Designing a minibinder against a sigma-24 factor

A methionine juts from a helix in a patch otherwise rich in arginines, offering a flexible, greasy side chain amid positive charge. It belongs to the target, an ECF subfamily RNA polymerase sigma-24 factor from Sphingomonadaceae.

Target sequence: MTRRWPIPRLAFSRRRPAREEAGHDEDRVHRLILPHLDAAWTYARYLTRDAALAEDIVQDAFLRAFRAQASCHGDGKAWLMAIVRNCWHDWLRAHRRVETAAILTDPVDENTPESLLERQGETDRLRAVLGDLPEPFRETLVLRELEEMSYREIAEVTGAPIGTVMSRLARGREMLAKLMLESEEPDEREAMQR

Starting minibinder, 94 residues long: MELIFEPGEGYEIDTDVIEDEDGNVEEIYVYINSNKKVPEEEFEEVKEEISKALKERGFEEIADWVDKFDPGEEEDLEDLKDKEFRSIIFKLVR

Computed backbone of the complex, before any changes:
């Protein structure tokens, strides 16, 4: 029922049409930004751990990217992800509230509506475990393992040195492996897996 | 909380400070970045600078771990998994 994957066409078809008479800038948006919006949704989803907030973050990121598209000189993916990250961190600064747990409570609670999709049982487990990681490791793993970005591209997105990216990946993989085993080991849930 | 170290040329030290919901420090990850293979003597000097800075900020148990950390001994990081103390990760140019 509730899909957690990116829903790119809903937001972006609505924004494309009428103002495209500008020509070259609109063509750059189509080449540099639109192809990467699915990746931006995925990244935002794991950053925010909240699908509705992720939609807001991606929409803000798209508007910022649209206004700043002349400054992009690469293929756009790392550039767009960096904007998503900045939108998220700006949101955090603007919303320093103690009630972040209300909606941002991790959907690791298996009863969230998004985790009811049967086809995604293994994906939901991975998403829940990734959500338990601290943000530096969570975002770096997502960019590397799910979006297949290079270490250099991840360094560009996060603003971290490549050595830090590599170390975050190594530690994050170790933490992820342990958490995956713990979610599989049935302390009181031994019947679930075996 | 932010820990900033200013080592000599050729090195960059980065940190991740992990806090709980109340702002208490749970974990500190320290990264040593170099754009070249680091001679062992230089690595030990950087470790001493990190350890000193950590002690000055009241993280003496973590500082003692930095003093003992061997970059080839990744398994020793597991010994610091106590929830109230943090692991330290060192990264050298490969």
């Amino acid at each position: 029922m509730t899909r957690r994957w990116p829903i790119p066409r809903l937001a972006f078809s609505r924004r494309r049409p009428a103002r495209e008479e500008a020509g070259h800038d609109e063509d750059r948006v189509h080449r540099l930004i639109l192809p990467h919006l699915d990746a931006a949704w995925t990244y935002a989803r794991y950053l925010t751990r909240d699908a509705a907030l992720a939609e807001d973050i991606v929409q803000d990121a798209f508007l910022r990217a649209f206004r700043a598209q002349a400054s992009c000189h690469g293929d756009g993916k790392a550039w767009l992800m960096a904007i998503v990250r900045n939108c998220w961190h700006d949101w955090l600064r603007a919303h320093r509230r103690v009630e972040t747990a209300a909606i941002l409570t991790d959907p690791v609670d298996e009863n969230t509506p998004e985790s009811l999709l049967e086809r995604q049982g293994e994906t939901d487990r991975l998403r829940a475990v990734l959500g338990d990681l601290p943000e530096p490791f969570r975002e770096t793993l997502v960019l590397r393992e799910l979006e297949e970005m290079s270490y250099r591209e991840i360094a560009e997105v996060t603003g971290a040195p490549i050595g830090t990216v590599m170390s975050r990946l190594a530690r994050g993989r170790e933490m992820l492996a342990k958490l995956m085993l713990e979610s599989e080991e049935p302390d009181e849930r031994e019947a679930m897996q075996r | 909380m932010e820990l900033i170290f200013e080592p000599g040329e050729g090195y960059e030290i980065d940190t991740d400070v992990i806090e709980d919901e109340d702002g208490n420090v749970e974990e500190i990850y320290v990264y040593i970045n170099s754009n070249k293979k680091v001679p062992e003597e230089e690595f030990e000097e950087v470790k001493e600078e990190i350890s000193k800075a950590l002690k000055e900020r009241g993280f003496e148990e973590i500082a003692d771990w930095v003093d003992k950390f061997d970059p080839g001994e990744e398994e020793d990081l597991e010994d610091l998994k106590d929830k109230e103390f943090r692991s330290i990760i060192f990264k050298l140019v490969r």

All structures and outcomes came from computation, with nothing measured by experiment. Each variant was made from, and compared with, the working design, meaning the best one up to that point. Mutations always refer to the binder, and every residue numbered above 100 is the target's.

1. R94->T, at the binder's C-terminal end, left the prediction about level. Neither version could be placed on the target with confidence, so there were no contacts to compare, and the starting sequence remained the working design.

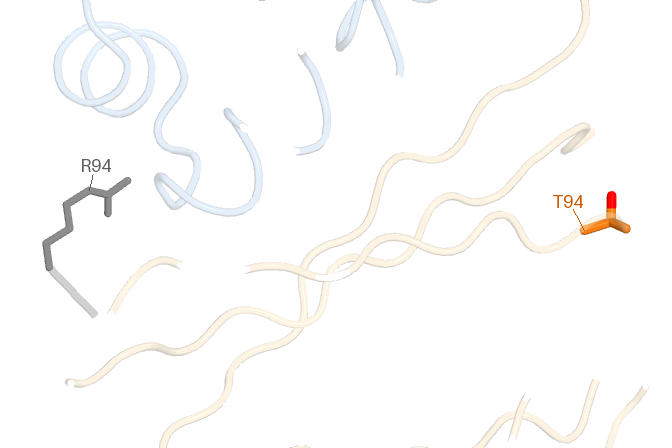
R94->T, with the old side chain gray and the new one orange; target residues, blue in close-ups, are too distant to appear here. Dashes in these pictures mark polar contacts in a single prediction; only those that persist from model to model count as bonds in the text.

2. D16->F came out behind in the prediction. It exchanged an acid in the first strand for an aromatic ring, but with no reliable binding mode on either side, contacts could not explain the decline. D16 stayed.

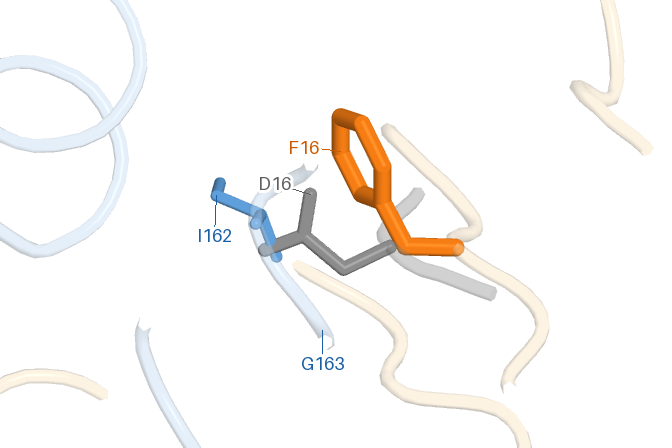
D16->F, shown with target residues I162 and G163.

3. D67->Q was predicted to boost binding greatly. The binder now took up a defined position, with this loop glutamine resting against the target's M166. Glutamine is neutral and longer than aspartate, so it could plausibly lie against methionine without the cost of pulling a charge out of water. This variant became the working design.

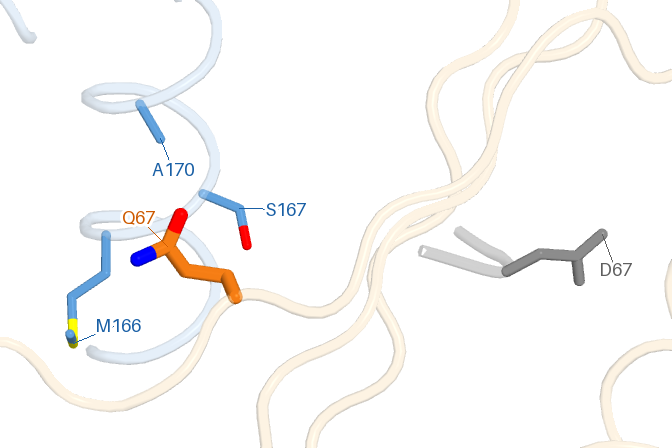
D67->Q, shown with target residues M166, S167 and A170.

4. With E19->D + Q67->A + L80->Q, the modelled interaction got much weaker, and the binder's placement became uncertain. E19 had had no lasting partner, but loop residues Q67 and L80 had covered the target's M166 and I162. Shortening one and making the other polar probably removed useful nonpolar contact, though their shares could not be separated. None was kept.

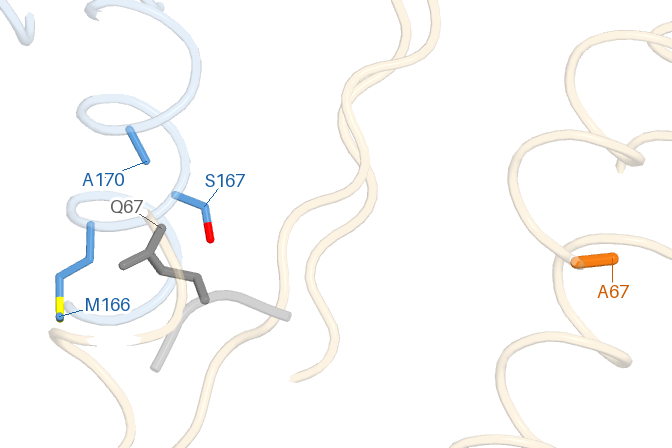
Q67->A, with the target's M166, S167 and A170.

5. Y29->E + E75->S + F85->Q was predicted to be very harmful and was dropped. In the second strand, E29 still touched the target's F137 and R171, as the tyrosine had, and both it and the binder's E27 gained salt bridges to R171. The binder's I18 moved from P136 to F137. In the fourth strand, Q85 kept the contact with G163 but lost M166, while loop position 75 had no steady partner either way. The new charge pairs apparently could not make up for what was lost, perhaps the broad surfaces of the aromatic rings.

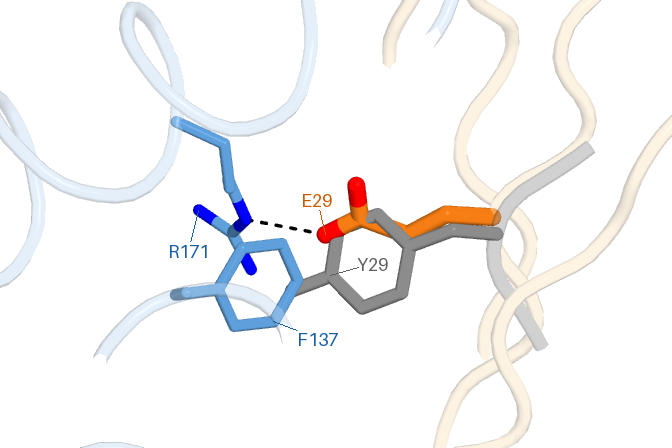
Y29->E beside target residues F137 and R171.

6. Y29->F + W65->Y + Q67->D came out far behind in the prediction, with no dependable binding mode, and was discarded. Y29 had lain against the target's F137 and R171, W65 in the third strand against R171, and Q67 against M166. Restoring aspartate at 67 was the likeliest cause, given variant 3, so the two aromatic swaps could not be judged.

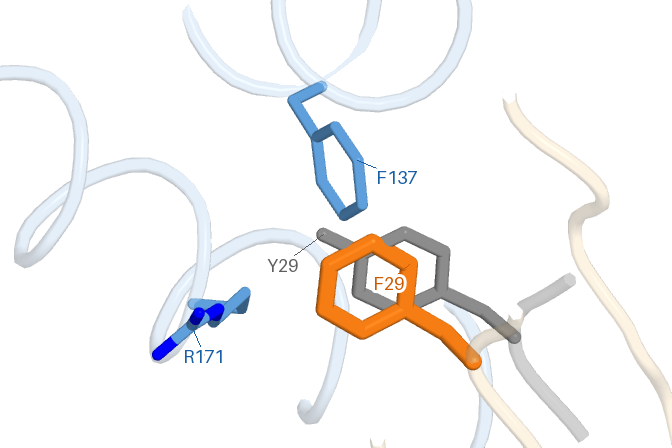
Y29->F beside target residues F137 and R171.

7. D16->E + D70->I + E74->S was predicted to destabilize the complex severely, and the binder shifted on the target. E16 preserved the contact with the target's P136 and the salt bridge to R168. In the loop, I70 gave up a glancing touch on Y151 and M166, while S74 stayed against Y151 but lost S150 and the salt bridge to R144. Losing that long acidic side chain seemed the most probable cause. The working design stood.

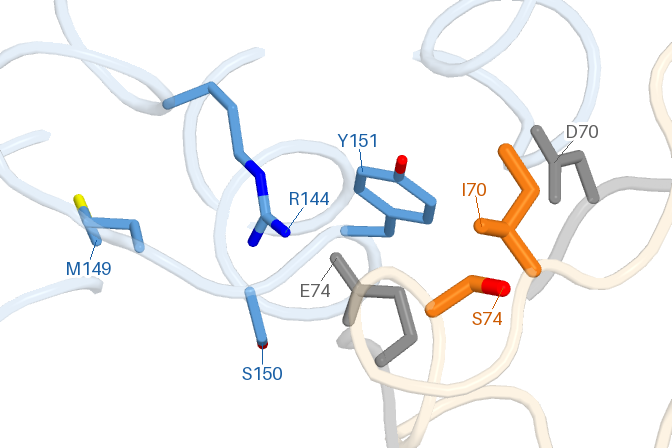
E74->S + D70->I, with target residues R144, M149, S150 and Y151.

8. D16->E + N33->E + E74->S made the modelled interaction far weaker and was set aside, as no clear docking survived. Besides repeating two mutations from variant 7, it replaced N33, a second-strand residue that had sat against the target's G163 and hydrogen-bonded to the side chain and backbone of T164. Glutamate is longer and lacks asparagine's hydrogen-bond donor, so it may have fitted poorly, compounding the loss of E74's link to R144.

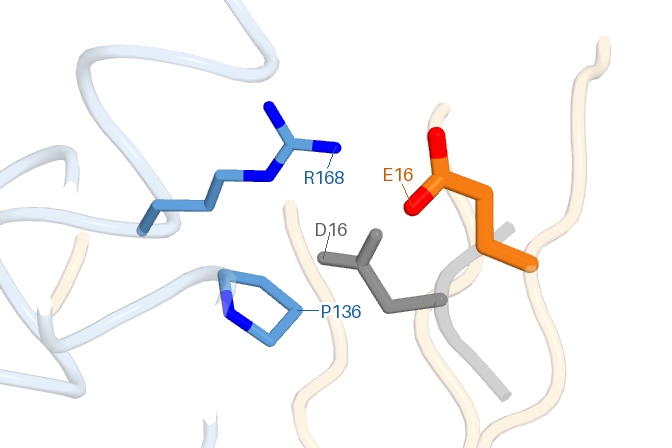
D16->E, with the target's P136 and R168.

9. K81->E was predicted to be harmless, but no improvement. Neither side chain at this loop position held on to the target. The binder's E73 gained a backbone hydrogen bond to R144 and a salt bridge to R173, showing that extra contacts need not improve a prediction. K81 was retained.

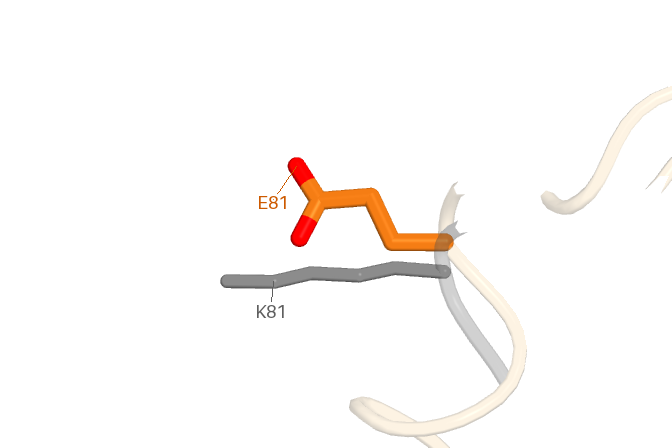
K81->E, with no target residue near enough to draw.

10. D79->M made little difference to predicted binding and was not adopted. It removed a loop salt bridge to the target's R152, and the binder's L77 also lost touch with that arginine. The bridge therefore looked dispensable, perhaps because charge pairs exposed to water often contribute little.

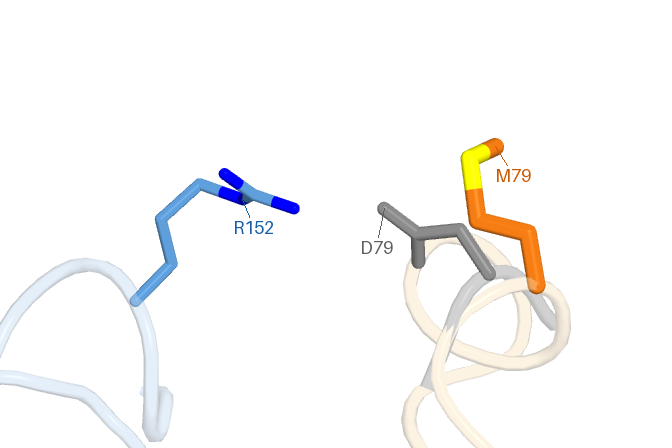
D79->M beside target residue R152.

11. S34->A + G72->S + F85->V came out ahead in the prediction, and all three were carried forward. Position 34 in the second strand and position 72 in a loop had no steady target contact before or after. The smaller V85 kept the target's G163 but no longer reached M166. Meanwhile, the binder's N33 gained contact with P161 and a hydrogen bond to the G163 backbone, and its I89 left R171. A subtle reseating may have helped, but no single mutation could be credited.

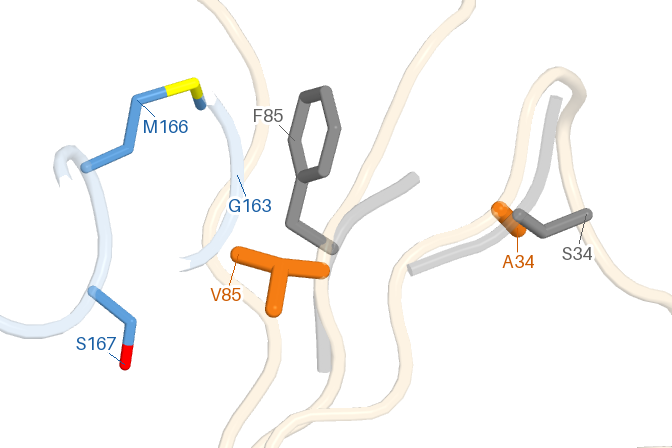
F85->V + S34->A, with target residues G163, M166 and S167.

12. After G8->I + E26->T + K81->E, the modelled interaction was about as strong as before, so the working design was unchanged. None of these positions, two in loops and 26 in the second strand, engaged the target in either form. Elsewhere, binder residues W65, Q67 and E73 lost their respective links to R171, M166 and R144. Evidently Q67's contact with methionine was not the whole explanation for variant 3.

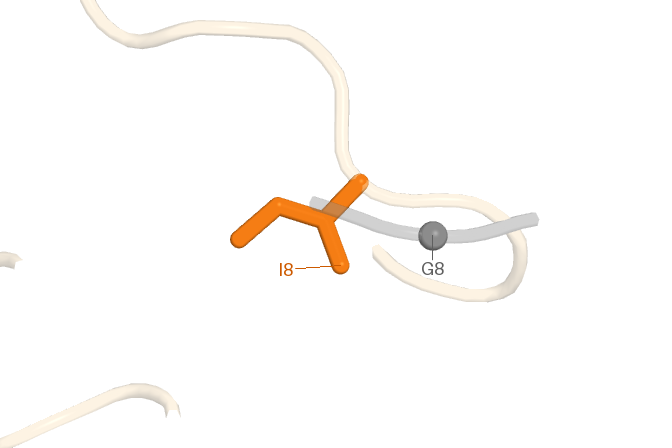
G8->I, with no target residue near enough to draw.

13. G8->I + V85->F + L92->P was predicted to stabilize the complex and became the working design. The restored phenylalanine reached the target's M166 as well as G163, while the binder's N33 gave up the contacts gained in variant 11. Positions 8 and 92, the latter in the fourth strand, remained without steady partners. The ring may have helped by covering methionine, but swaps in both directions at 85 had now accompanied gains, so indirect effects of the other mutations were also plausible.

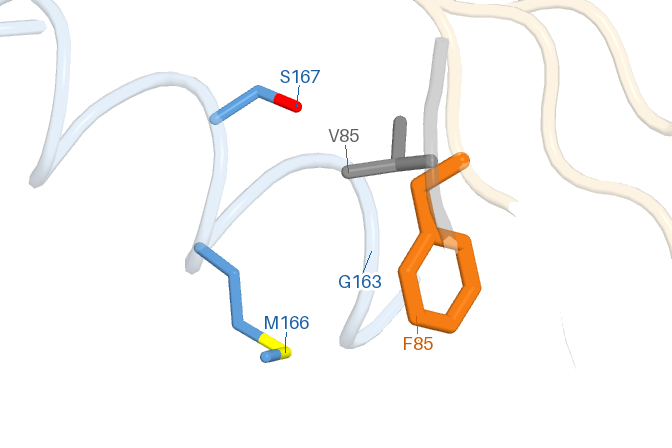
V85->F, with target residues G163, M166 and S167.

14. D14->F + D16->Q + L80->W was predicted to diminish binding sharply and was rejected, the binder having no settled position. In the first strand, D14 had hydrogen-bonded to the target's T164, and D16 had touched P136 and paired with R168. Phenylalanine cannot make that hydrogen bond, nor glutamine that salt bridge, and tryptophan may have been too bulky for L80's place against I162. Any of these could have been responsible.

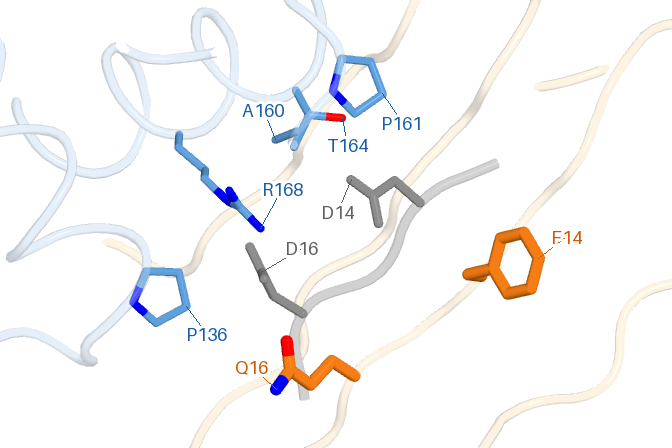
D16->Q + D14->F, with target residues P136, A160, P161, T164 and R168.

15. A34->F + N35->D + E74->L fell far behind in the prediction, lost its defined placement and went no further. A34 and the adjacent loop residue N35 had not engaged the target. E74, however, had paired with R144, lain against S150 and Y151, and hydrogen-bonded to the Y151 backbone. Leucine's side chain can form neither polar link, a likely explanation, although crowding by F34 could not be excluded.

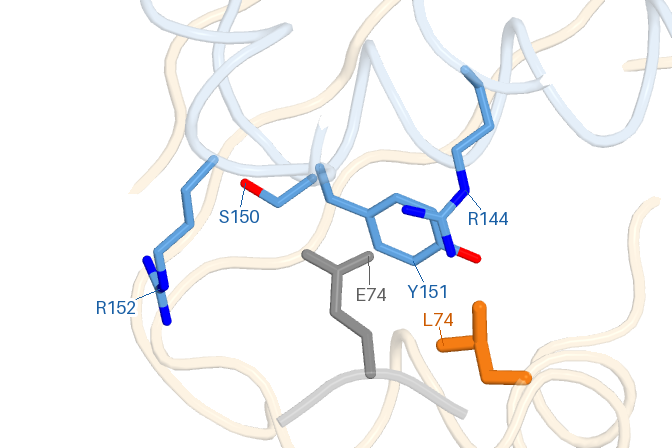
E74->L, with target residues R144, S150, Y151 and R152.

16. D16->F + E21->L + D76->N was predicted to be highly harmful and was not kept. No trustworthy docking remained. D16 had met the target's P136 and R168, while in the loops E21 had only grazed I103 and D76 had held R152 through packing, a salt bridge and a backbone hydrogen bond. Removing three acids probably spoiled the match to this arginine-rich surface.

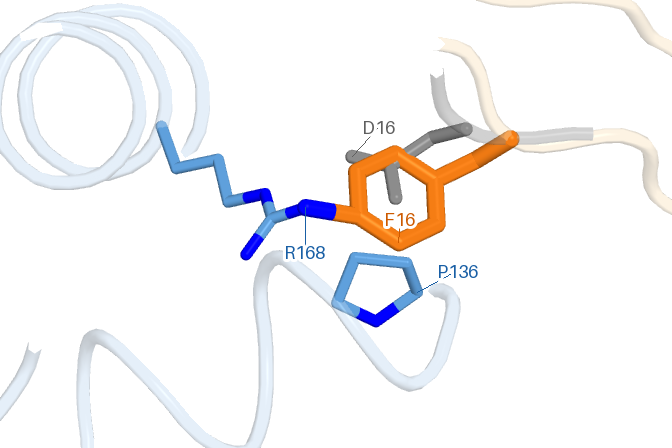
D16->F, with the target's P136 and R168.

The best design overall was variant 13, which carried G8->I + S34->A + D67->Q + G72->S + L92->P relative to the start. It came out far ahead of that start in the prediction, with a confidently modelled interface.

Final sequence: MELIFEPIEGYEIDTDVIEDEDGNVEEIYVYINANKKVPEEEFEEVKEEISKALKERGFEEIADWVQKFDPSEEEDLEDLKDKEFRSIIFKPVR

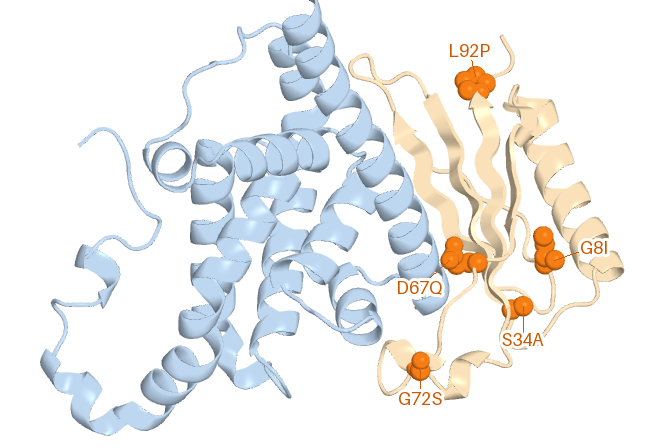
The final complex, with the target pale blue, the binder pale orange and side chains that differ from the start as orange spheres.

The predictions favored uncharged side chains around the target's I162, G163 and M166. The clearest evidence was for glutamine over aspartate at binder position 67, the only gain traced to one mutation. In the final model, the binder's F69 and F85 also lay against M166, and L80 against I162, although valine was tolerated at 85. The strands supplied aromatic surface, with Y29 against F137 and R171 and Y31 against T164 and S167, along with short hydrogen-bonding side chains: D14 and N33 for T164, and S87 for S167. Of these, F69, Y31 and S87 were never varied.

Around that center, the predictions favored binder acids facing the target's arginines: D16 for R168, E74 for R144 and D76 for R152, whereas D79 was expendable. The changes to avoid, inferred mostly from combined mutations, were removing those three acids, putting aspartate at 67 or glutamate at 33, and trading the hydrophobic surface at 29, 80 or 85 for charged or strongly polar groups, even when the trade offered a new salt bridge.